Swaps in a minibinder against an amidohydrolase 3 domain-containing protein

The target is an amidohydrolase 3 domain-containing protein from a Gemmatimonadaceae bacterium.

Target sequence: MTADVMPVTLVLVNGRIRTGDARRPVADAMIVSGERLALVASSAEVRKFAGADARVIDMRGAKVVAMPDPDGVLRRGARASFAVFAQTDESEKFRMIDGEILVDELS

Starting minibinder: SNENTMDFDEIEDLARKLADTPDVQRTFRPYVEALEELRAVPPGSAEAHHAEDRIGFAIDMMVEVRRAYRRRQAAQ

Predicted starting complex, target first:
């Protein structure tokens, strides 16, 4: 009835993402939809899709590392599995596995 | 419900039929902007790949809108 009109959108912006994707090796934002990354791009590009009801998390310049393999690929269609480490002291501020939030110190 | 692809004319028709749906309106404008960028940049460039990703996401969103629309029609 309501679930399939649009995916629930979680948006993370202002990060430092090494994607592992030669076509776009660096990005600073992601859209998460379900268990997967729906878009990996710049914050400006991602914000064009965010509505007033989108949940937006500011990563505050933090480093994004793929999980479980840090050399994994973060691109459109990849599993939404990654961790976010603070720029200042490298503490873990956010962790997601297959779209499930396990650690959230950014909200 | 069995279609995995959608051409651009079909997307525009869907957008017009559901124009008062906020999620469709939010997706359609960035789709048009990305399509215009794709046409303006060299094929195979990094910029073309970036635009293609945005188009792909916008199409995925509109496919979900089409599935919802078809379910409403079938449920009457």
């Amino acid at each position: 009835m309501t679930a399939d009109v649009m995916p629930v959108t979680l948006v993370l912006v202002n990060g430092r993402i090494r994607t592992g994707d030669a076509r776009r090796p660096v990005a600073d934002a992601m859209i998460v939809s379900g268990e997967r990354l729906a878009l990996v791009a710049s914050s400006a590009e991602v914000r064009k899709f965010a509505g007033a009801d989108a949940r937006v998390i500011d990563m505050r310049g933090a480093k994004v590392v793929a999980m479980p393999d840090p050399d994994g690929v973060l691109r459109r269609g990849a599993r939404a599995s990654f961790a976010v480490f603070a720029q200042t002291d490298e503490s873990e501020k956010f962790r997601m596995i297959d779209g499930e939030i396990l650690v959230d110190e950014l909200s | 419900s069995n279609e995995n692809t959608m051409d651009f004319d079909e997307i525009e028709d869907l957008a017009r039929k559901l124009a008062d749906t906020p999620d469709v309106q939010r997706t359609f404008r960035p789709y048009v902007e990305a399509l215009e960028e794709l046409r303006a940049v060299p094929p195979g460039s990094a910029e073309a790949h970036h635009a293609e990703d945005r188009i792909g996401f916008a199409i995925d969103m509109m496919v979900e809108v089409r599935r919802a629309y078809r379910r409403r029609q079938a449920a009457q």

All structures and binding effects described here are computed predictions, and none has been measured.

1. The first mutant is R54->M, in the binder's third helix, where arginine lies against target F49 and forms a salt bridge with target E45. Predicted affinity rises sharply, making this the running best. Methionine still touches both residues and adds target L39, so this spot probably values hydrophobic packing above the charge pair.

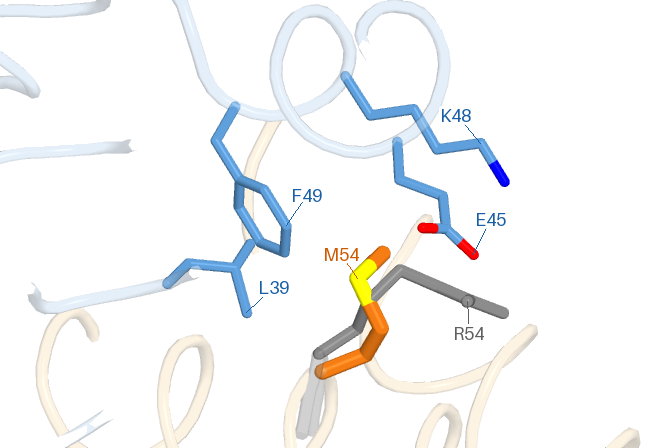
R54->M near target L39, E45, K48 and F49, with the old side chain gray, the new one orange and target residues blue. These views use one predicted model apiece and draw its polar contacts as dashes; the text counts only contacts that most of the models share.

2. In H50->R + M61->W, both on helix 3, the histidine hydrogen-bonds to target R24 and the methionine touches target V8 and F49. The mutant scores level with the running best and is set aside. Binder R50 puts a positive charge beside target R24, while the tryptophan shifts to target M6. Any gains and losses may cancel.

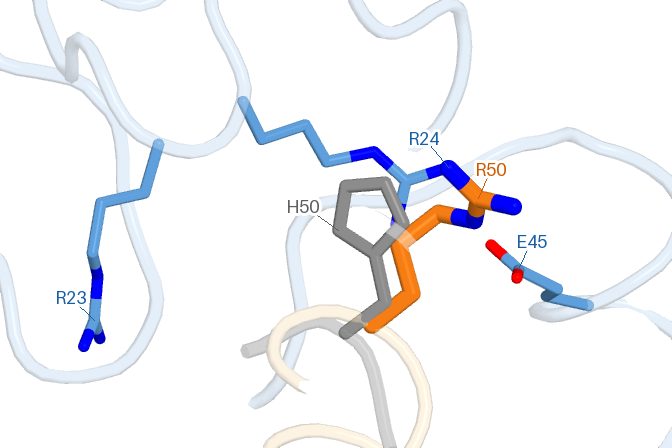
H50->R beside target R23, R24 and E45.

3. T21->N + F57->Y changes a loop threonine touching target T2 and a helix 3 ring nestled among target I31, A38, L39 and F49. This is a better predicted binder and becomes the running best. Tyrosine keeps the same hydrophobic neighbors, and asparagine only grazes target V5. The contacts do not explain the gain or assign it to either swap.

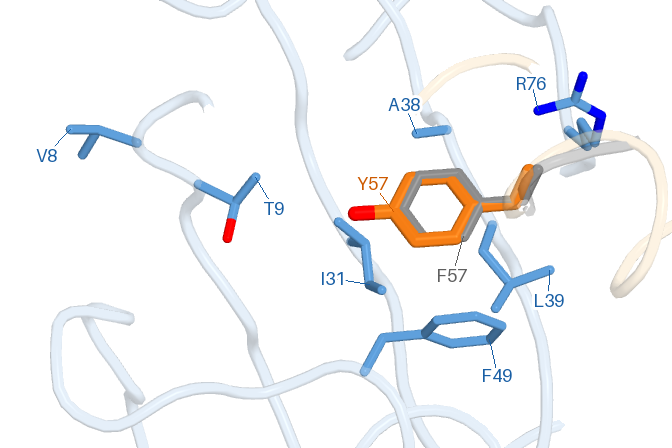
F57->Y among target I31, A38, L39 and F49.

4. A58->L + M61->L alters helix 3, where the alanine rests on target F49 and the methionine now just brushes target M6. The mutant scores far below the running best. Binder L58 still meets target F49, and binder L61 reaches target P7. Branched leucines may fit poorly here, though the contacts show no clear cause.

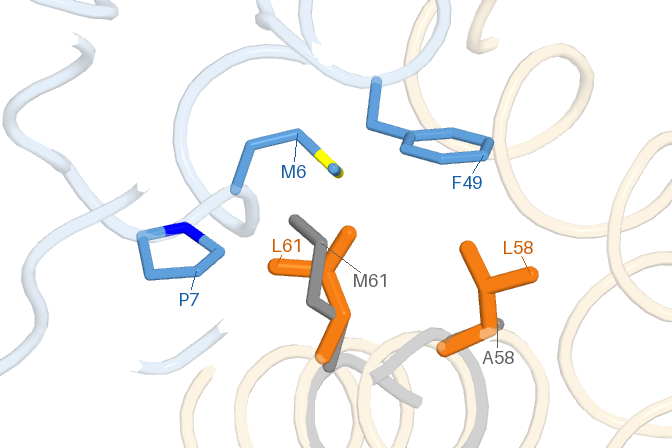
A58->L + M61->L near target M6, P7 and F49.

5. V24->L + G56->W replaces a helix 2 valine that skims target V5 and M6, and a helix 3 glycine whose backbone hydrogen-bonds to target R76. It underperforms badly in silico, and the model finds no reliable placement. Tryptophan may crowd the arginine that glycine lets approach, but the leucine could also contribute.

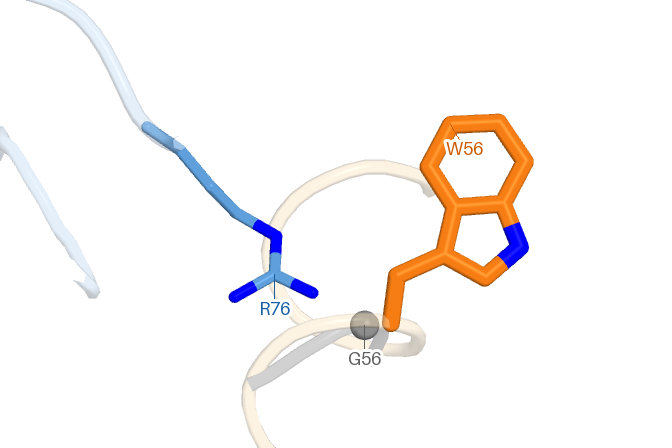
G56->W beside target R76, overlaid on the earlier design's pose.

6. D53->F + A68->K involves two helix 3 residues, the aspartate lying against target R76 and the alanine against target V5. Predicted affinity falls steeply, and the docking becomes uncertain. Either swap could be responsible: one removes an acid from an arginine-rich area, and the other puts a charge beside a hydrophobic side chain.

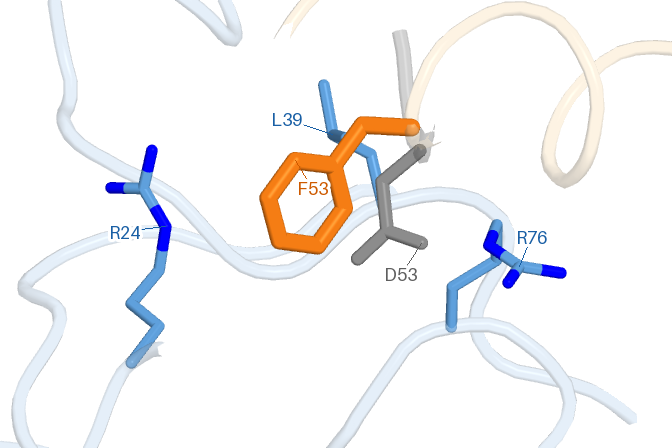
D53->F near target R24, L39 and R76.

7. In M54->K + A68->E, the methionine contacts target L39, E45 and F49, and the alanine contacts target V5. The pair comes out far behind in the prediction, with no dependable binding arrangement. Both swaps put charge on nonpolar surfaces. Lysine plausibly gives back what replacing arginine gained, although its effect is not isolated.

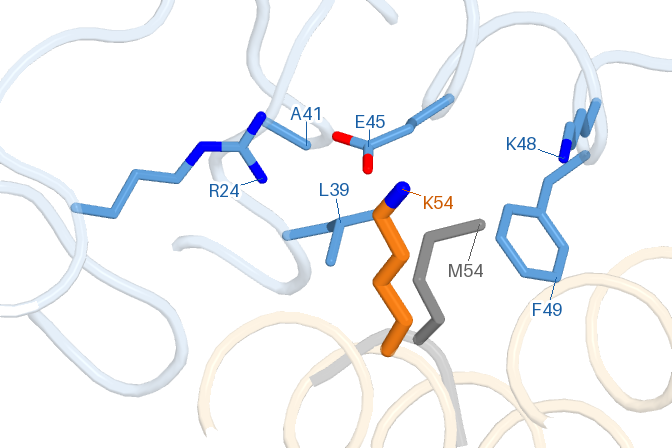
M54->K near target L39, E45 and F49, overlaid on the earlier design's pose.

8. E64->D + R71->H sits late in helix 3, where the glutamate leans on target P7 and the arginine scarcely reaches target D4. The result is a much poorer predicted binder. Neither new residue holds a contact, and binder V65 and A68 both leave target V5. Aspartate favors helices less than glutamate does, which may unsettle this end of the interface.

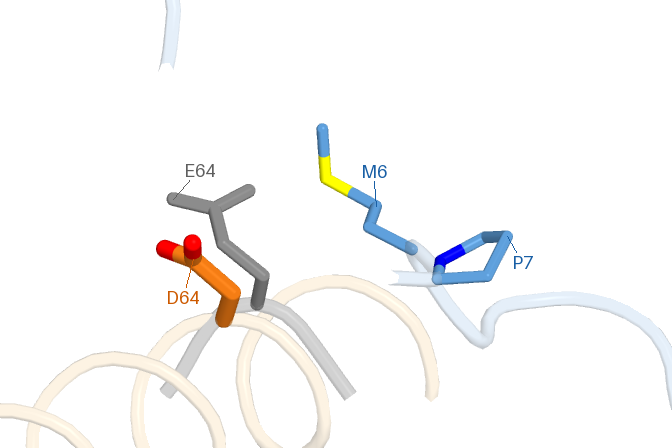
E64->D beside target M6 and P7.

9. H49->Q + D53->Q changes helix 3 residues that touch target R23 and R76, respectively. The mutant scores far below the running best and has no trustworthy pose. As in mutant 6, losing the acid near the target's arginines is a plausible cause, but again a second swap accompanies it.

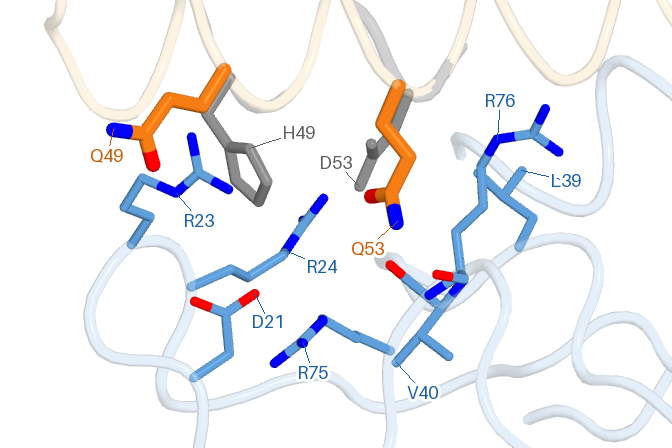
H49->Q + D53->Q near target R23, R24 and R76, overlaid on the earlier design's pose.

10. R26->K is a single swap in helix 2, where the arginine rests on target G51. Predicted affinity is essentially unchanged, so the running best stays. Lysine hydrogen-bonds to the backbone of target A50, suggesting that either long, basic side chain suits this loop.

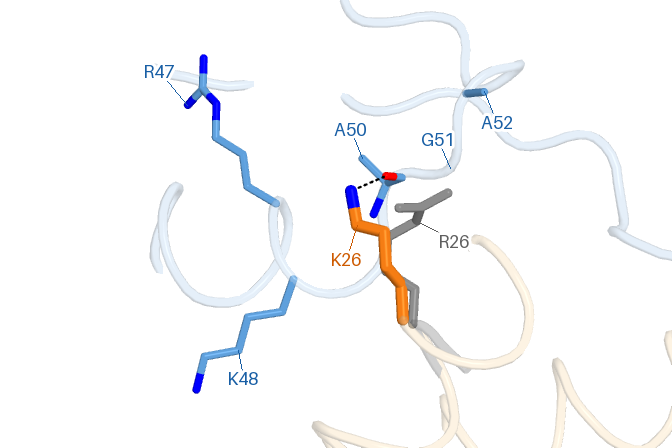
R26->K beside target K48, A50 and G51.

11. R26->M + V65->A replaces the same arginine, by target G51, and a helix 3 valine touching target V5 and M6. It comes out far behind in the prediction. Methionine spreads over target F49, A50 and G51, but alanine makes no lasting contact, and binder D23, E64 and A68 all let go of the target's N-terminal loop. That lost packing is a likely cause, though the missing charge may matter too.

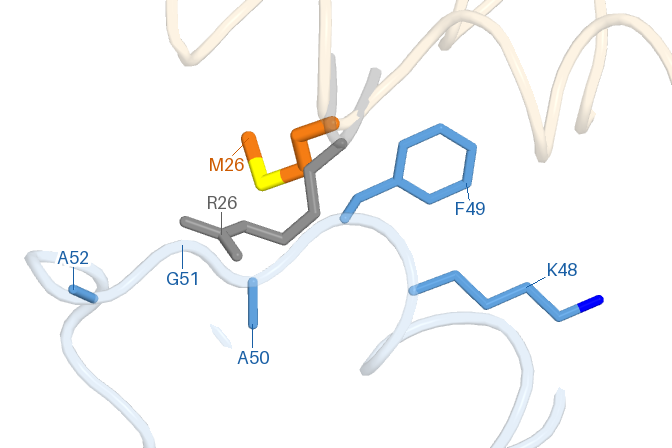
R26->M near target F49, A50 and G51.

12. Y57->F + E64->A changes the helix 3 ring lying among target I31, A38, L39 and F49, and the glutamate on target P7. The mutant ties with the running best in silico and is not kept. Phenylalanine retains those neighbors and adds target V8, while alanine touches target M6. Neither the tyrosine hydroxyl nor the glutamate's charge appears essential.

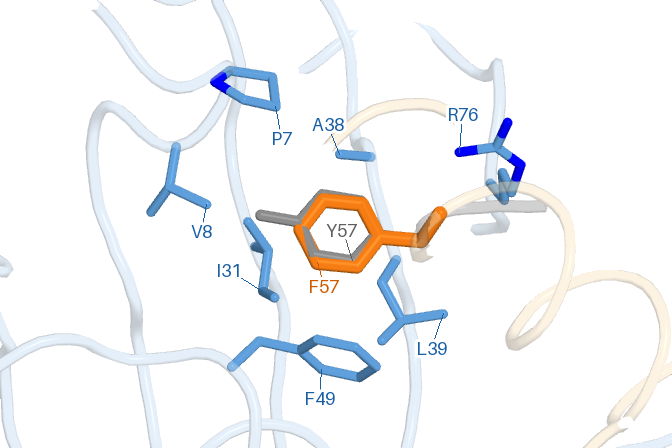
Y57->F among target V8, I31, A38, L39 and F49.

13. In D23->N + D53->F, the helix 2 aspartate touches target M6 and lies near the target's own D53, while binder D53 contacts target R76. Predicted affinity drops heavily, and no pose is convincing. Phenylalanine at binder position 53 has now accompanied this result with two different partners, making it the likelier cause.

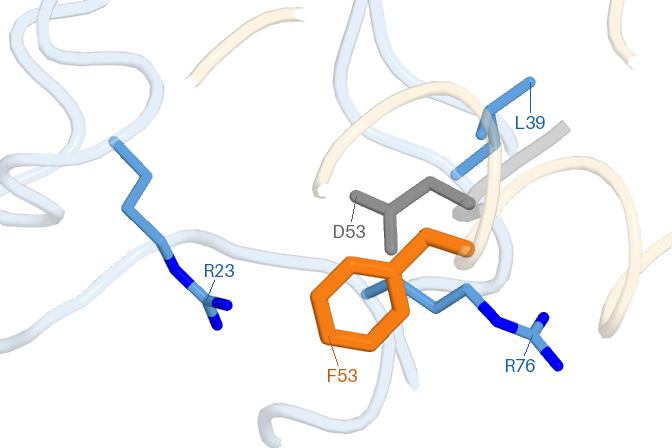
D53->F near target R23, L39 and R76, overlaid on the earlier design's pose.

14. G56->V + A68->H replaces the helix 3 glycine bonded to target R76 and the alanine on target V5. The mutant underperforms the running best in silico. Valine touches target R76, but the backbone hydrogen bond and binder D60's salt bridge to that arginine disappear. Histidine meets target D4 instead of V5. Both positions may need to stay small.

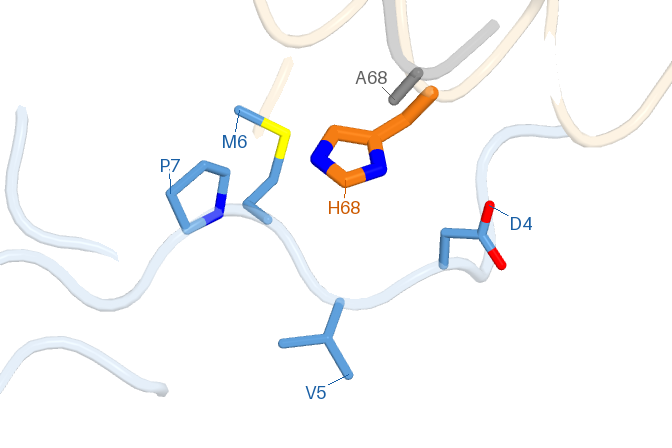
A68->H beside target D4, V5 and M6.

15. M54->H + V65->Y changes the helix 3 methionine on target L39, E45 and F49, and the valine on target V5 and M6. It scores about even with the running best, which stays. Histidine gives up target L39 but hydrogen-bonds to target E45, and tyrosine covers target M6 and P7. Position 54 may therefore accept a polar residue that is mostly uncharged.

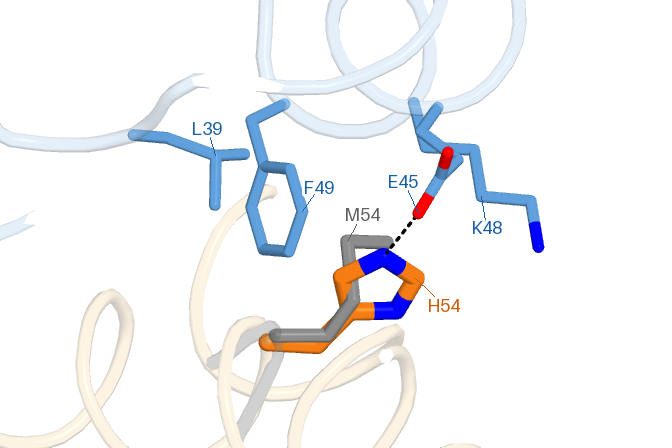
M54->H near target L39, E45 and F49.

16. Y57->W alone changes the ring seated among target I31, A38, L39 and F49. This is a far poorer predicted binder, and the model cannot place it with confidence. The pocket accepts phenylalanine and tyrosine, so the fused rings of tryptophan are probably too bulky.

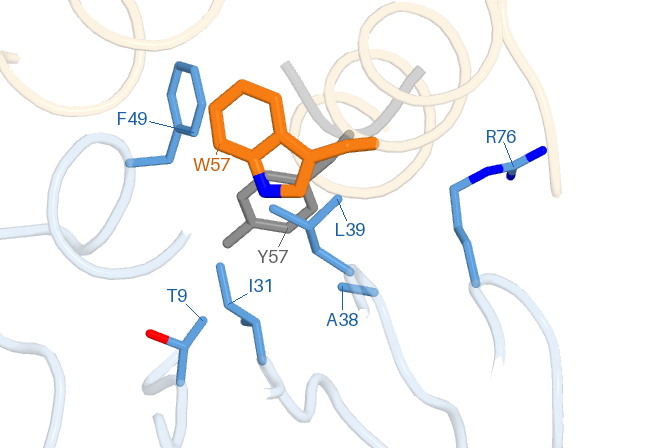
Y57->W among target I31, A38, L39 and F49, overlaid on the earlier design's pose.

17. D23->N + H49->N replaces the helix 2 aspartate near target M6 and D53, and the helix 3 histidine on target R23. The mutant comes out ahead in the prediction and becomes the running best. Binder N23 keeps target M6 without facing a like charge. Binder N49 makes backbone-mediated hydrogen bonds with target R23, which also gains salt bridges to binder E52 and D53, while binder D53 and G56 release target R76. Reduced repulsion and the new polar network could each help.

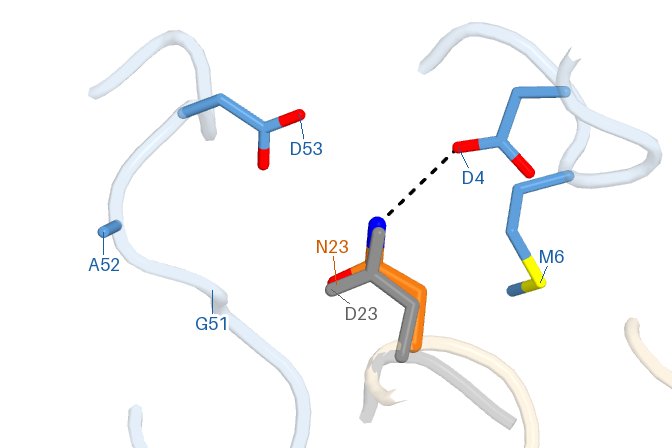
D23->N near target M6, G51 and D53.

18. L18->M + P30->K changes a helix 1 leucine at the fringe of target V5 and a helix 2 proline against target K48 and F49. It scores far below the running best. Methionine reaches target V5, and lysine keeps the proline's neighbors, but binder E33 loses its salt bridge to target K48. The added positive charge may disrupt that pairing, or removing proline may reshape the helix.

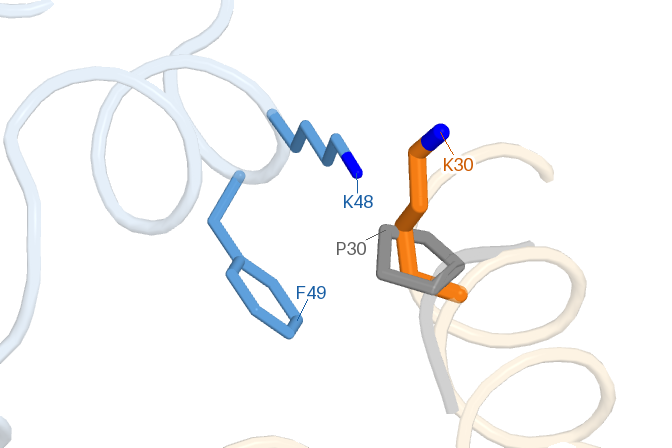
P30->K beside target K48 and F49.

The best design overall is mutant 17, which carries T21->N + D23->N + H49->N + R54->M + F57->Y. It is a far better predicted binder than the start, with a confidently modelled interface.

Final sequence: SNENTMDFDEIEDLARKLADNPNVQRTFRPYVEALEELRAVPPGSAEANHAEDMIGYAIDMMVEVRRAYRRRQAAQ

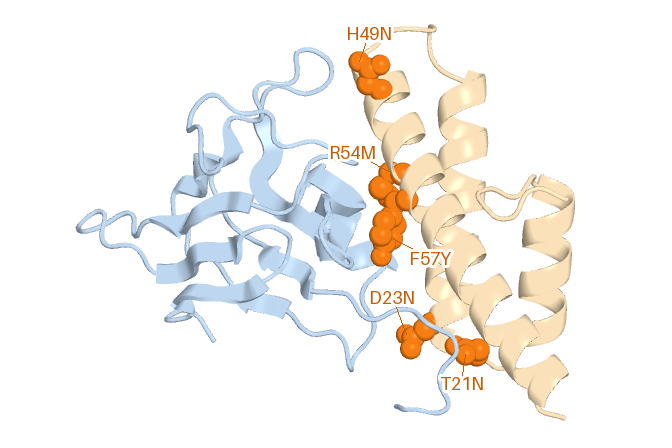
The final complex, with the target pale blue, the binder pale orange and side chains that differ from the start as orange spheres.

The predictions favor an interface carried mainly by helix 3. At its center, binder position 57 suits tyrosine or phenylalanine in the pocket of target I31, A38, L39 and F49, and position 54 does better with methionine than arginine. Binder M61, V65 and a small A68 cover the target's N-terminal loop. The target's arginines appear to want acids, with binder E52 and D53 facing target R23 and binder D60 facing target R76. Asparagines at binder positions 23 and 49 help as a pair. On helix 2, the favored design keeps a basic residue at 26, along with P30 and the salt bridge from binder E33 to target K48.

The clearest thing to avoid is tryptophan at binder position 57. Evidence from paired swaps also argues against replacing D53, enlarging G56 or A68, shrinking V65, and placing lysine at 30 or 54, aspartate at 64, or leucines at both 58 and 61.